User: What chemical problem does this site on a Micrococcales peptidase M23 domain-containing protein pose for an antibody Fv?

Target: MRIPVRRLAAIAAAAALWAWPVAAPHPIARPYLAPAGPYGPGHRGIDIRAPAGAEVRAPADGVVHFAGVVVDRPVLSIDHGGGVLSSYEPVVTTLAEGDVVRRGQVIGTLAAGHCTAGTCLHFGVRVDGRYVSPLLFLGGQPRAVLLPP

Starting Fv: VH: DVQLQESGPSLVKPSQTLSLTCSVTGDSKKVKNWSWIRKFPGNRLEYMGYVFYNGQTYYNPSLKSRISITRDTSKNQYYLDLNSVTTEDTATYYCANYFMDYWGQGTLVTVSA VL: DIVLTQSPATLSVTPGNSVSLSCRASQSIEIELHWYQQKSHESPRLLIKYAFQRASGIPSRFSGSGSGTDFTLSINSVETEDFGMYFCQQDFSGPRTFGGGTKLEIK

The predicted pose of the binder on its target:
């Protein structure tokens, strides 16, 4: 499934601000990097620095889509409706699939060990099955005083 | 101990709106978010869309603007409206929860002049 | 849309034998592949979620494996009650899609 370029741009231009999933300061250790091709290397989200045990919070209302351990990493994902899903790893949670979450609600705690160098949260966003930069949904300002259209 | 039951007409004429109701009984705490699915002759299943507890929806693009899924939480009822039907909309229609681990029994809807 | 291709279309088995059913996705869906059983005149029944997790009440003779694009449902020691249709379904990308099904029938 492809999202048209104009639809992606419209989503970015009209995006409501999501809450950051970890408390400030939340520097980005590794930015989003769109893959060169459908199977090329890239980074499917952002890695946000935060201490182990930090509270992780829902950026928007939604329903827990997945909560479980994949191999050895706890993974959580939330469906926000309209084809928008967010994902969090490594996050230990007591939530179960189907649980309702509200914007700002604690959804789990950040586990150690899965980001290179230090502790970080991998935070991903999919729109209609395509990973996009989570910054499109978060209220960050680029250094260059907002990117021109 | 959650039971889902589809209800509505079994025969609809082309160009009309197909309207179905899903009624939920039993432990409704397990079913807060609703899906509609249909099965065509020949065993092809199609996911139609969902409505969440907060009114957010998702609709299959193949149904374009013909579909509406709504809810009445005071009645534990969920509704499917499919506009401008053709004979190709003949199918067995199921309601289910978001994860599709609870399903209704299904209702066959035939679209025929 | 993500296309799920199931093979074989029909699988004949003598009760007591084991079988494997295949589902291949047109692109990676990670582990977001689910398996359903549907017997004649019944609603679909969830068997396996997220490639390998048995749903509540599902006998241990059912198991799932795979990730990415290639997935398998295995049934050890098929019982007479297991005959019917089997569908895979993905919820990685909207719209959710189903495979075309595999009919499991008595040999």

Reply: The binder must cover hydrophobic patches and glycine-rich stretches while satisfying nearby charges and exposed backbone. The target's strands present V63, H65, F66 and D79, with loops alongside. Numbering is sequential along each chain. All structures and outcomes here are computed predictions, unverified by measurement.

User: Consider heavy-chain Y98D/F99Y with light-chain I31V. Does it raise, lower or preserve binding?

Reply: It lowers predicted binding sharply. In the starting design, our baseline, heavy-chain Y98 in CDR-H3 hydrogen-bonds to target H65 and D79, while its neighbour F99 lies against target E97 and G98. Light-chain I31 touches target F66. The mutant cannot be placed reliably. An aspartate facing target D79 may be repelled, but no substitution is isolated.

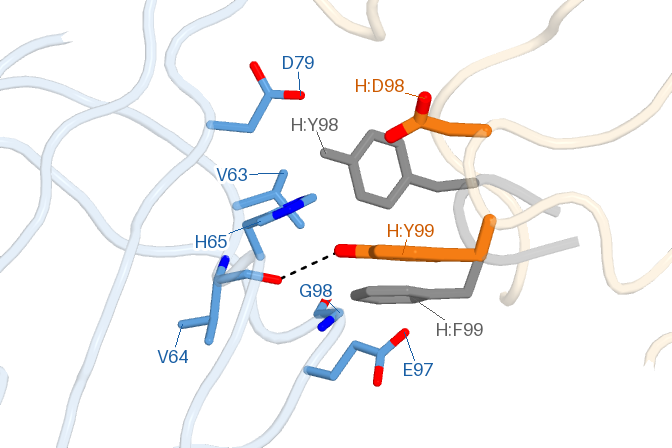
Heavy-chain Y98D/F99Y near target H65, D79, E97 and G98, with old side chains gray, new ones orange and target residues blue. Here and below, any dashes link polar atoms that lie close in one sampled model; some don't hold up in repeat predictions, and the text doesn't count them.

User: Which direction does affinity move with heavy-chain Y53M and light-chain E30Q?

Reply: Steeply downward, in the prediction. Heavy-chain Y53 in CDR-H2 hydrogen-bonds to target R102 and the backbone of G62 and V101. Light-chain E30 in CDR-L1 forms a salt bridge with target R44. Methionine lacks the hydroxyl and glutamine the charge, so either could contribute, but there is no dependable modelled complex to inspect.

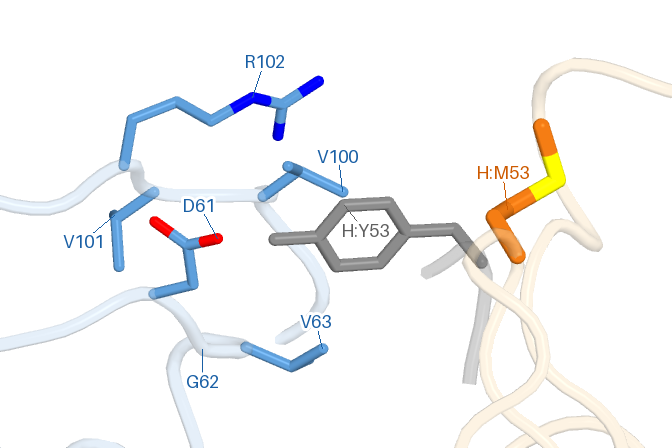
Heavy-chain Y53M, overlaid on the earlier design's pose, near target G62, V101 and R102.

User: Would light-chain I31F hurt the binder's grip?

Reply: No, it is predicted to improve it, and this mutant becomes the baseline. The CDR-L1 side chain trades contact with target F66 for target V70. The longer aromatic group plausibly reaches a hydrophobic surface that isoleucine cannot.

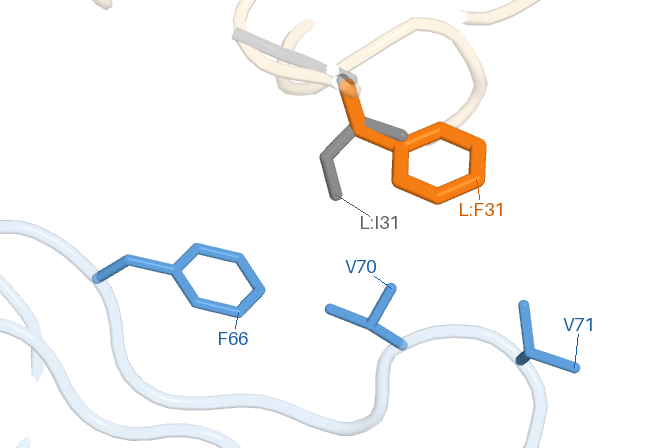
Light-chain I31F near target F66, V70 and V71.

User: Does heavy-chain N33A bind less or more avidly than the baseline?

Reply: About equally avidly, as modelled, so the baseline stays. This CDR-H1 position loses its packing against target V63. Elsewhere, gains such as heavy-chain K32 meeting target V100 may offset losses such as heavy-chain Y53's hydrogen bond to target V101.

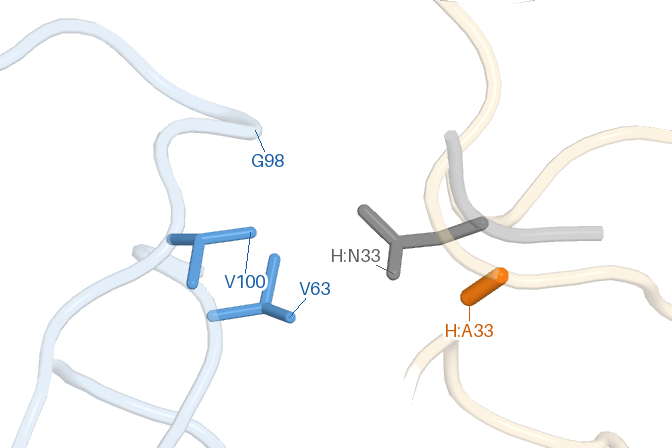
Heavy-chain N33A near target V63, G98 and V100.

User: Would dropping light-chain F92K mean missing a better binder?

Reply: No, predicted binding declines greatly. Light-chain F92 in CDR-L3 rests against target R126, G129 and Y131, and its backbone hydrogen-bonds to that arginine. The mutant finds no convincing placement. Lysine probably sacrifices the ring's packing while bringing like charges together.

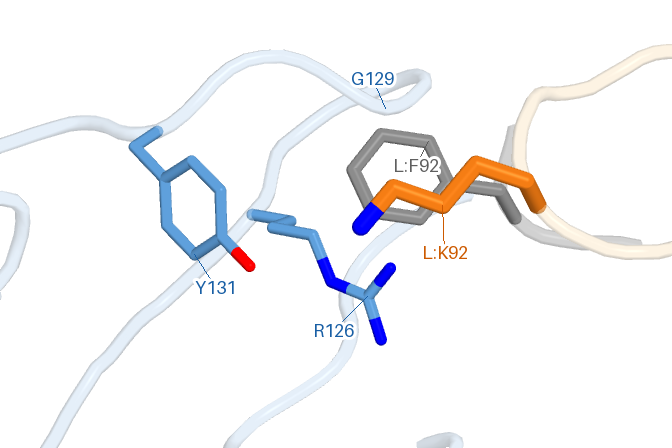
Light-chain F92K near target R126, G129 and Y131.

User: Consider light-chain S93Q. Is binding raised, lowered or preserved?

Reply: Lowered, by prediction, so serine stays. Glutamine at this CDR-L3 position keeps the hydrogen bond to target D128's backbone and adds packing against target G129. Elsewhere, heavy-chain Y58 loses target G82 and heavy-chain K32 gains target V100. These contacts do not clearly explain the decline.

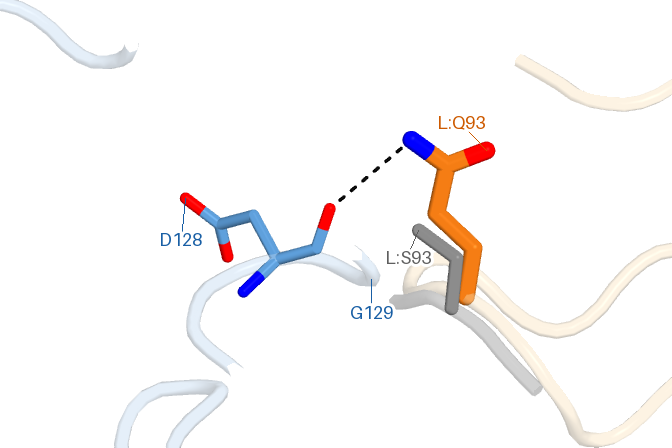
Light-chain S93Q near target D128 and G129.

User: Which way does affinity move with heavy-chain Y50R/F52L/Y98W?

Reply: Computed affinity moves far downward. All three original rings pack against target D79, both tyrosines hydrogen-bond to it, and heavy-chain F52 also covers target V63. Disrupting this cluster may be why no trustworthy complex emerges, though the blame cannot be divided.

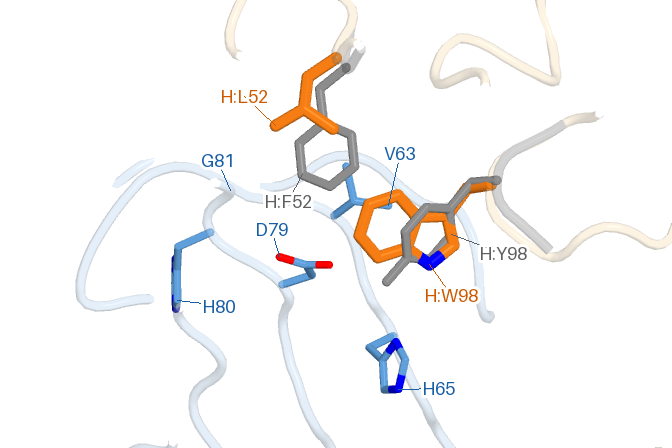
Heavy-chain F52L/Y98W, overlaid on the earlier design's pose, near target V63, H65 and D79.

User: Would heavy-chain N33F hurt the grip on the target?

Reply: Yes, it is expected to weaken binding severely. Asparagine fits against target V63, whereas the mutant has no reliable binding geometry. Since alanine is tolerated here, the likely problem is too little room for a ring.

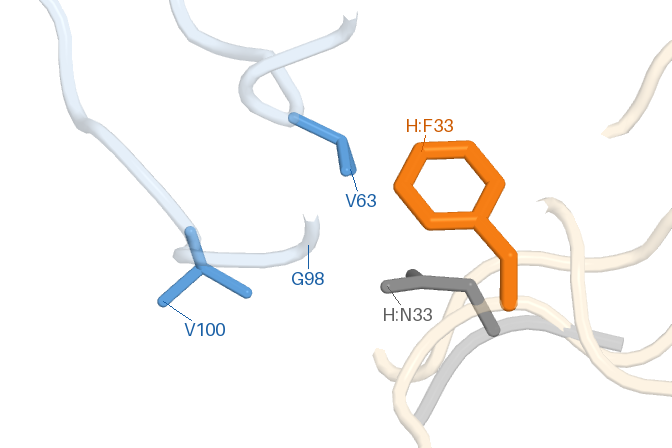
Heavy-chain N33F, overlaid on the earlier design's pose, near target V63, G98 and V100.

User: Does heavy-chain F52V bind less or more avidly than the baseline?

Reply: Far less avidly, in the model. The CDR-H2 phenylalanine spans target V63 and D79, and with valine the binder's placement is uncertain. Valine is hydrophobic too, but it may be too short to reach that surface.

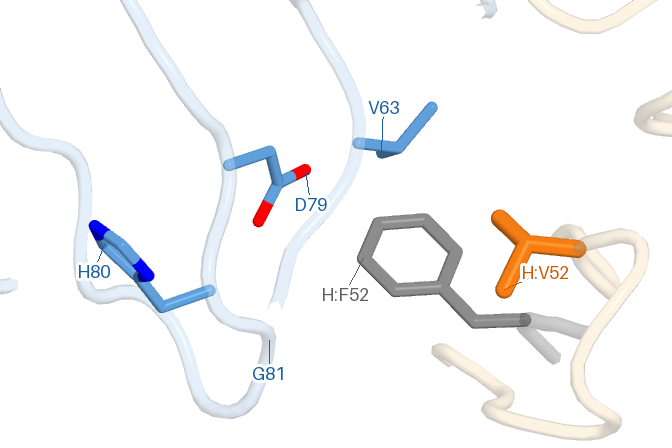
Heavy-chain F52V near target V63, D79, H80 and G81.

User: If I set aside heavy-chain F52H, would I miss a better binder?

Reply: No, predicted binding falls heavily. Histidine keeps a ring where phenylalanine meets target V63 and D79, yet gives no credible complex. Its polarity may suit the valine poorly, suggesting that a ring alone is insufficient.

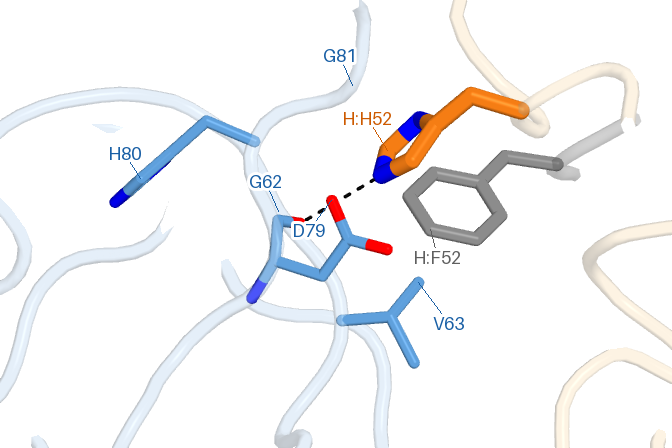
Heavy-chain F52H near target G62, V63 and D79.

User: Consider heavy-chain Y58Q. Does it raise, lower or preserve binding?

Reply: It lowers modelled binding. The CDR-H2 tyrosine lies over target G82 and G83, while glutamine only grazes target G83 and D128. The backbone hydrogen bond between heavy-chain T57 and target G82 also disappears. A flat ring probably suits this glycine loop and steadies the neighbouring bond. The baseline still carries only light-chain I31F.

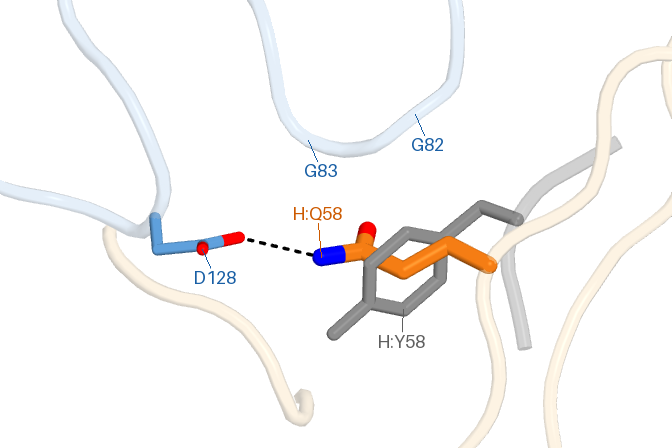
Heavy-chain Y58Q near target G82, G83 and D128.

User: Where does affinity go with heavy-chain Q56N and light-chain P95L?

Reply: Strongly upward, by prediction, and both substitutions join the baseline. In CDR-H2, glutamine merely brushes target H80 and G81, whereas the shorter asparagine hydrogen-bonds to target H80's backbone. Light-chain position 95 has no persistent target contact either way, though replacing proline could relax CDR-L3.

Light-chain Q27 also gains a hydrogen bond to target G129's backbone. However, heavy-chain Y53 loses contacts with target V63 and V101, and light-chain K49 loses a salt bridge to target E97. Neither substitution can be credited alone.

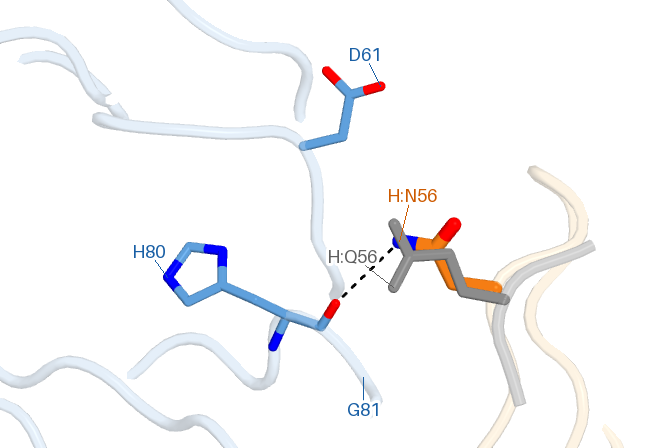
Heavy-chain Q56N near target D61, H80 and G81.

User: Would heavy-chain F52L with light-chain D91S/S93A hurt the binder's grip?

Reply: No, the predicted grip improves, making this the baseline. Leucine keeps contact with target V63 but gives up D79. Light-chain S91 retains the backbone hydrogen bond to target H65 without aspartate's packing, and light-chain position 93 still only skims target D128 and G129. Heavy-chain Y53 gains hydrogen bonds to the backbone of target G62 and V101.

Leucine may offer the reach valine lacks without histidine's polarity. Its own contribution remains unknown, since it appears in both a weakened and an improved prediction, each with different partners.

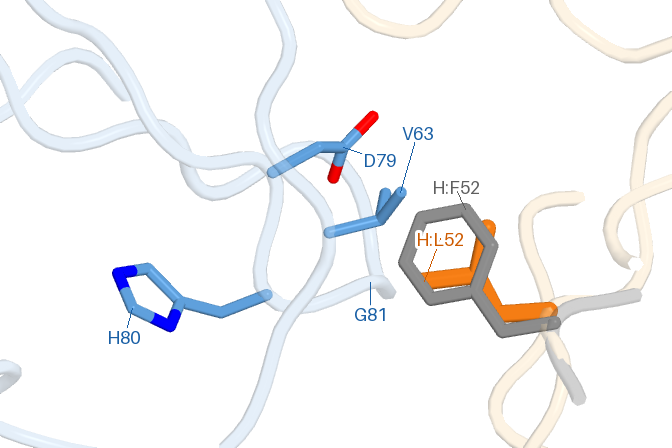
Heavy-chain F52L near target V63, D79, H80 and G81.

User: Does heavy-chain F99H with light-chain E30S/Y50F bind less or more avidly?

Reply: About equally avidly, as computed, so the baseline stands. Light-chain position 50 in CDR-L2 keeps its packing against target F66 and E97 but loses its hydrogen bond to target H65's backbone. Heavy-chain H99 gains a bond to that residue's backbone, while giving up target G98. Light-chain S30 loses target Y131, and light-chain K49 regains its salt bridge with target E97. These exchanges may balance.

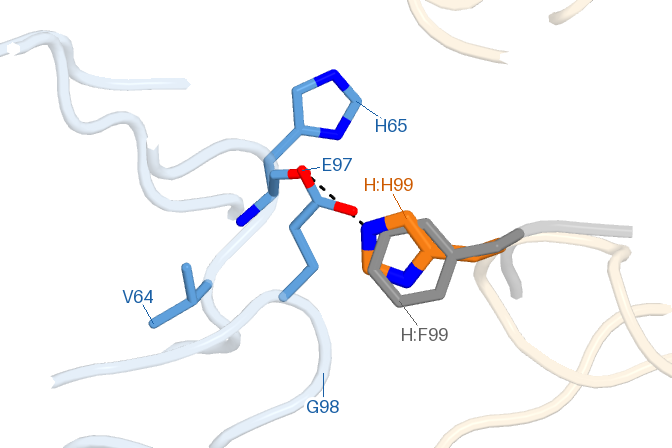
Heavy-chain F99H near target V64, H65, E97 and G98.

User: Which design is best overall?

Reply: The one carrying heavy-chain F52L/Q56N and light-chain I31F/D91S/S93A/P95L. It is predicted to bind far better than the start, with a confidently modelled interface.

Final Fv: VH: DVQLQESGPSLVKPSQTLSLTCSVTGDSKKVKNWSWIRKFPGNRLEYMGYVLYNGNTYYNPSLKSRISITRDTSKNQYYLDLNSVTTEDTATYYCANYFMDYWGQGTLVTVSA VL: DIVLTQSPATLSVTPGNSVSLSCRASQSIEFELHWYQQKSHESPRLLIKYAFQRASGIPSRFSGSGSGTDFTLSINSVETEDFGMYFCQQSFAGLRTFGGGTKLEIK

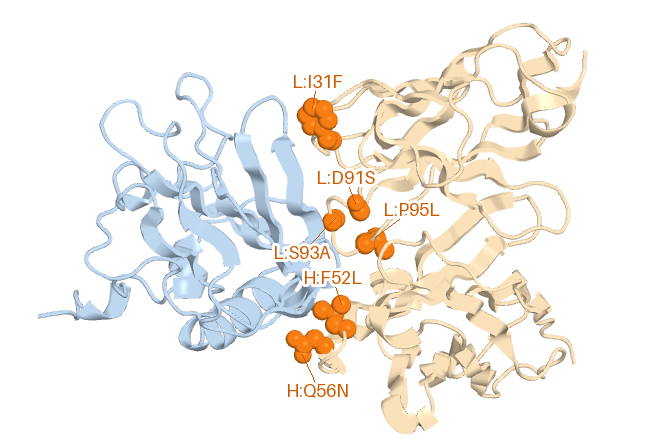
The whole final complex, with the target pale blue, the binder pale orange and side chains that differ from the start as orange spheres.

User: What does this target want from a binder?

Reply: The predictions favor aromatic packing combined with hydrogen bonds to exposed backbone. Single substitutions support rings at light-chain F31 against target V70, light-chain F92 against target R126 and Y131, and heavy-chain Y58 over target G82 and G83.

They also favor keeping heavy-chain Y50 and Y98 at target D79, and heavy-chain Y53 at target G62, V101 and R102, although that evidence comes from combined substitutions. Heavy-chain position 52 suits a sizeable nonpolar side chain against target V63: phenylalanine, or leucine alongside light-chain S91 and A93. Heavy-chain N56 and light-chain L95 are favored as a pair.

The predictions argue against a bulky ring at heavy-chain 33, valine or histidine at heavy-chain 52, lysine at light-chain 92, and glutamine at heavy-chain 58 or light-chain 93.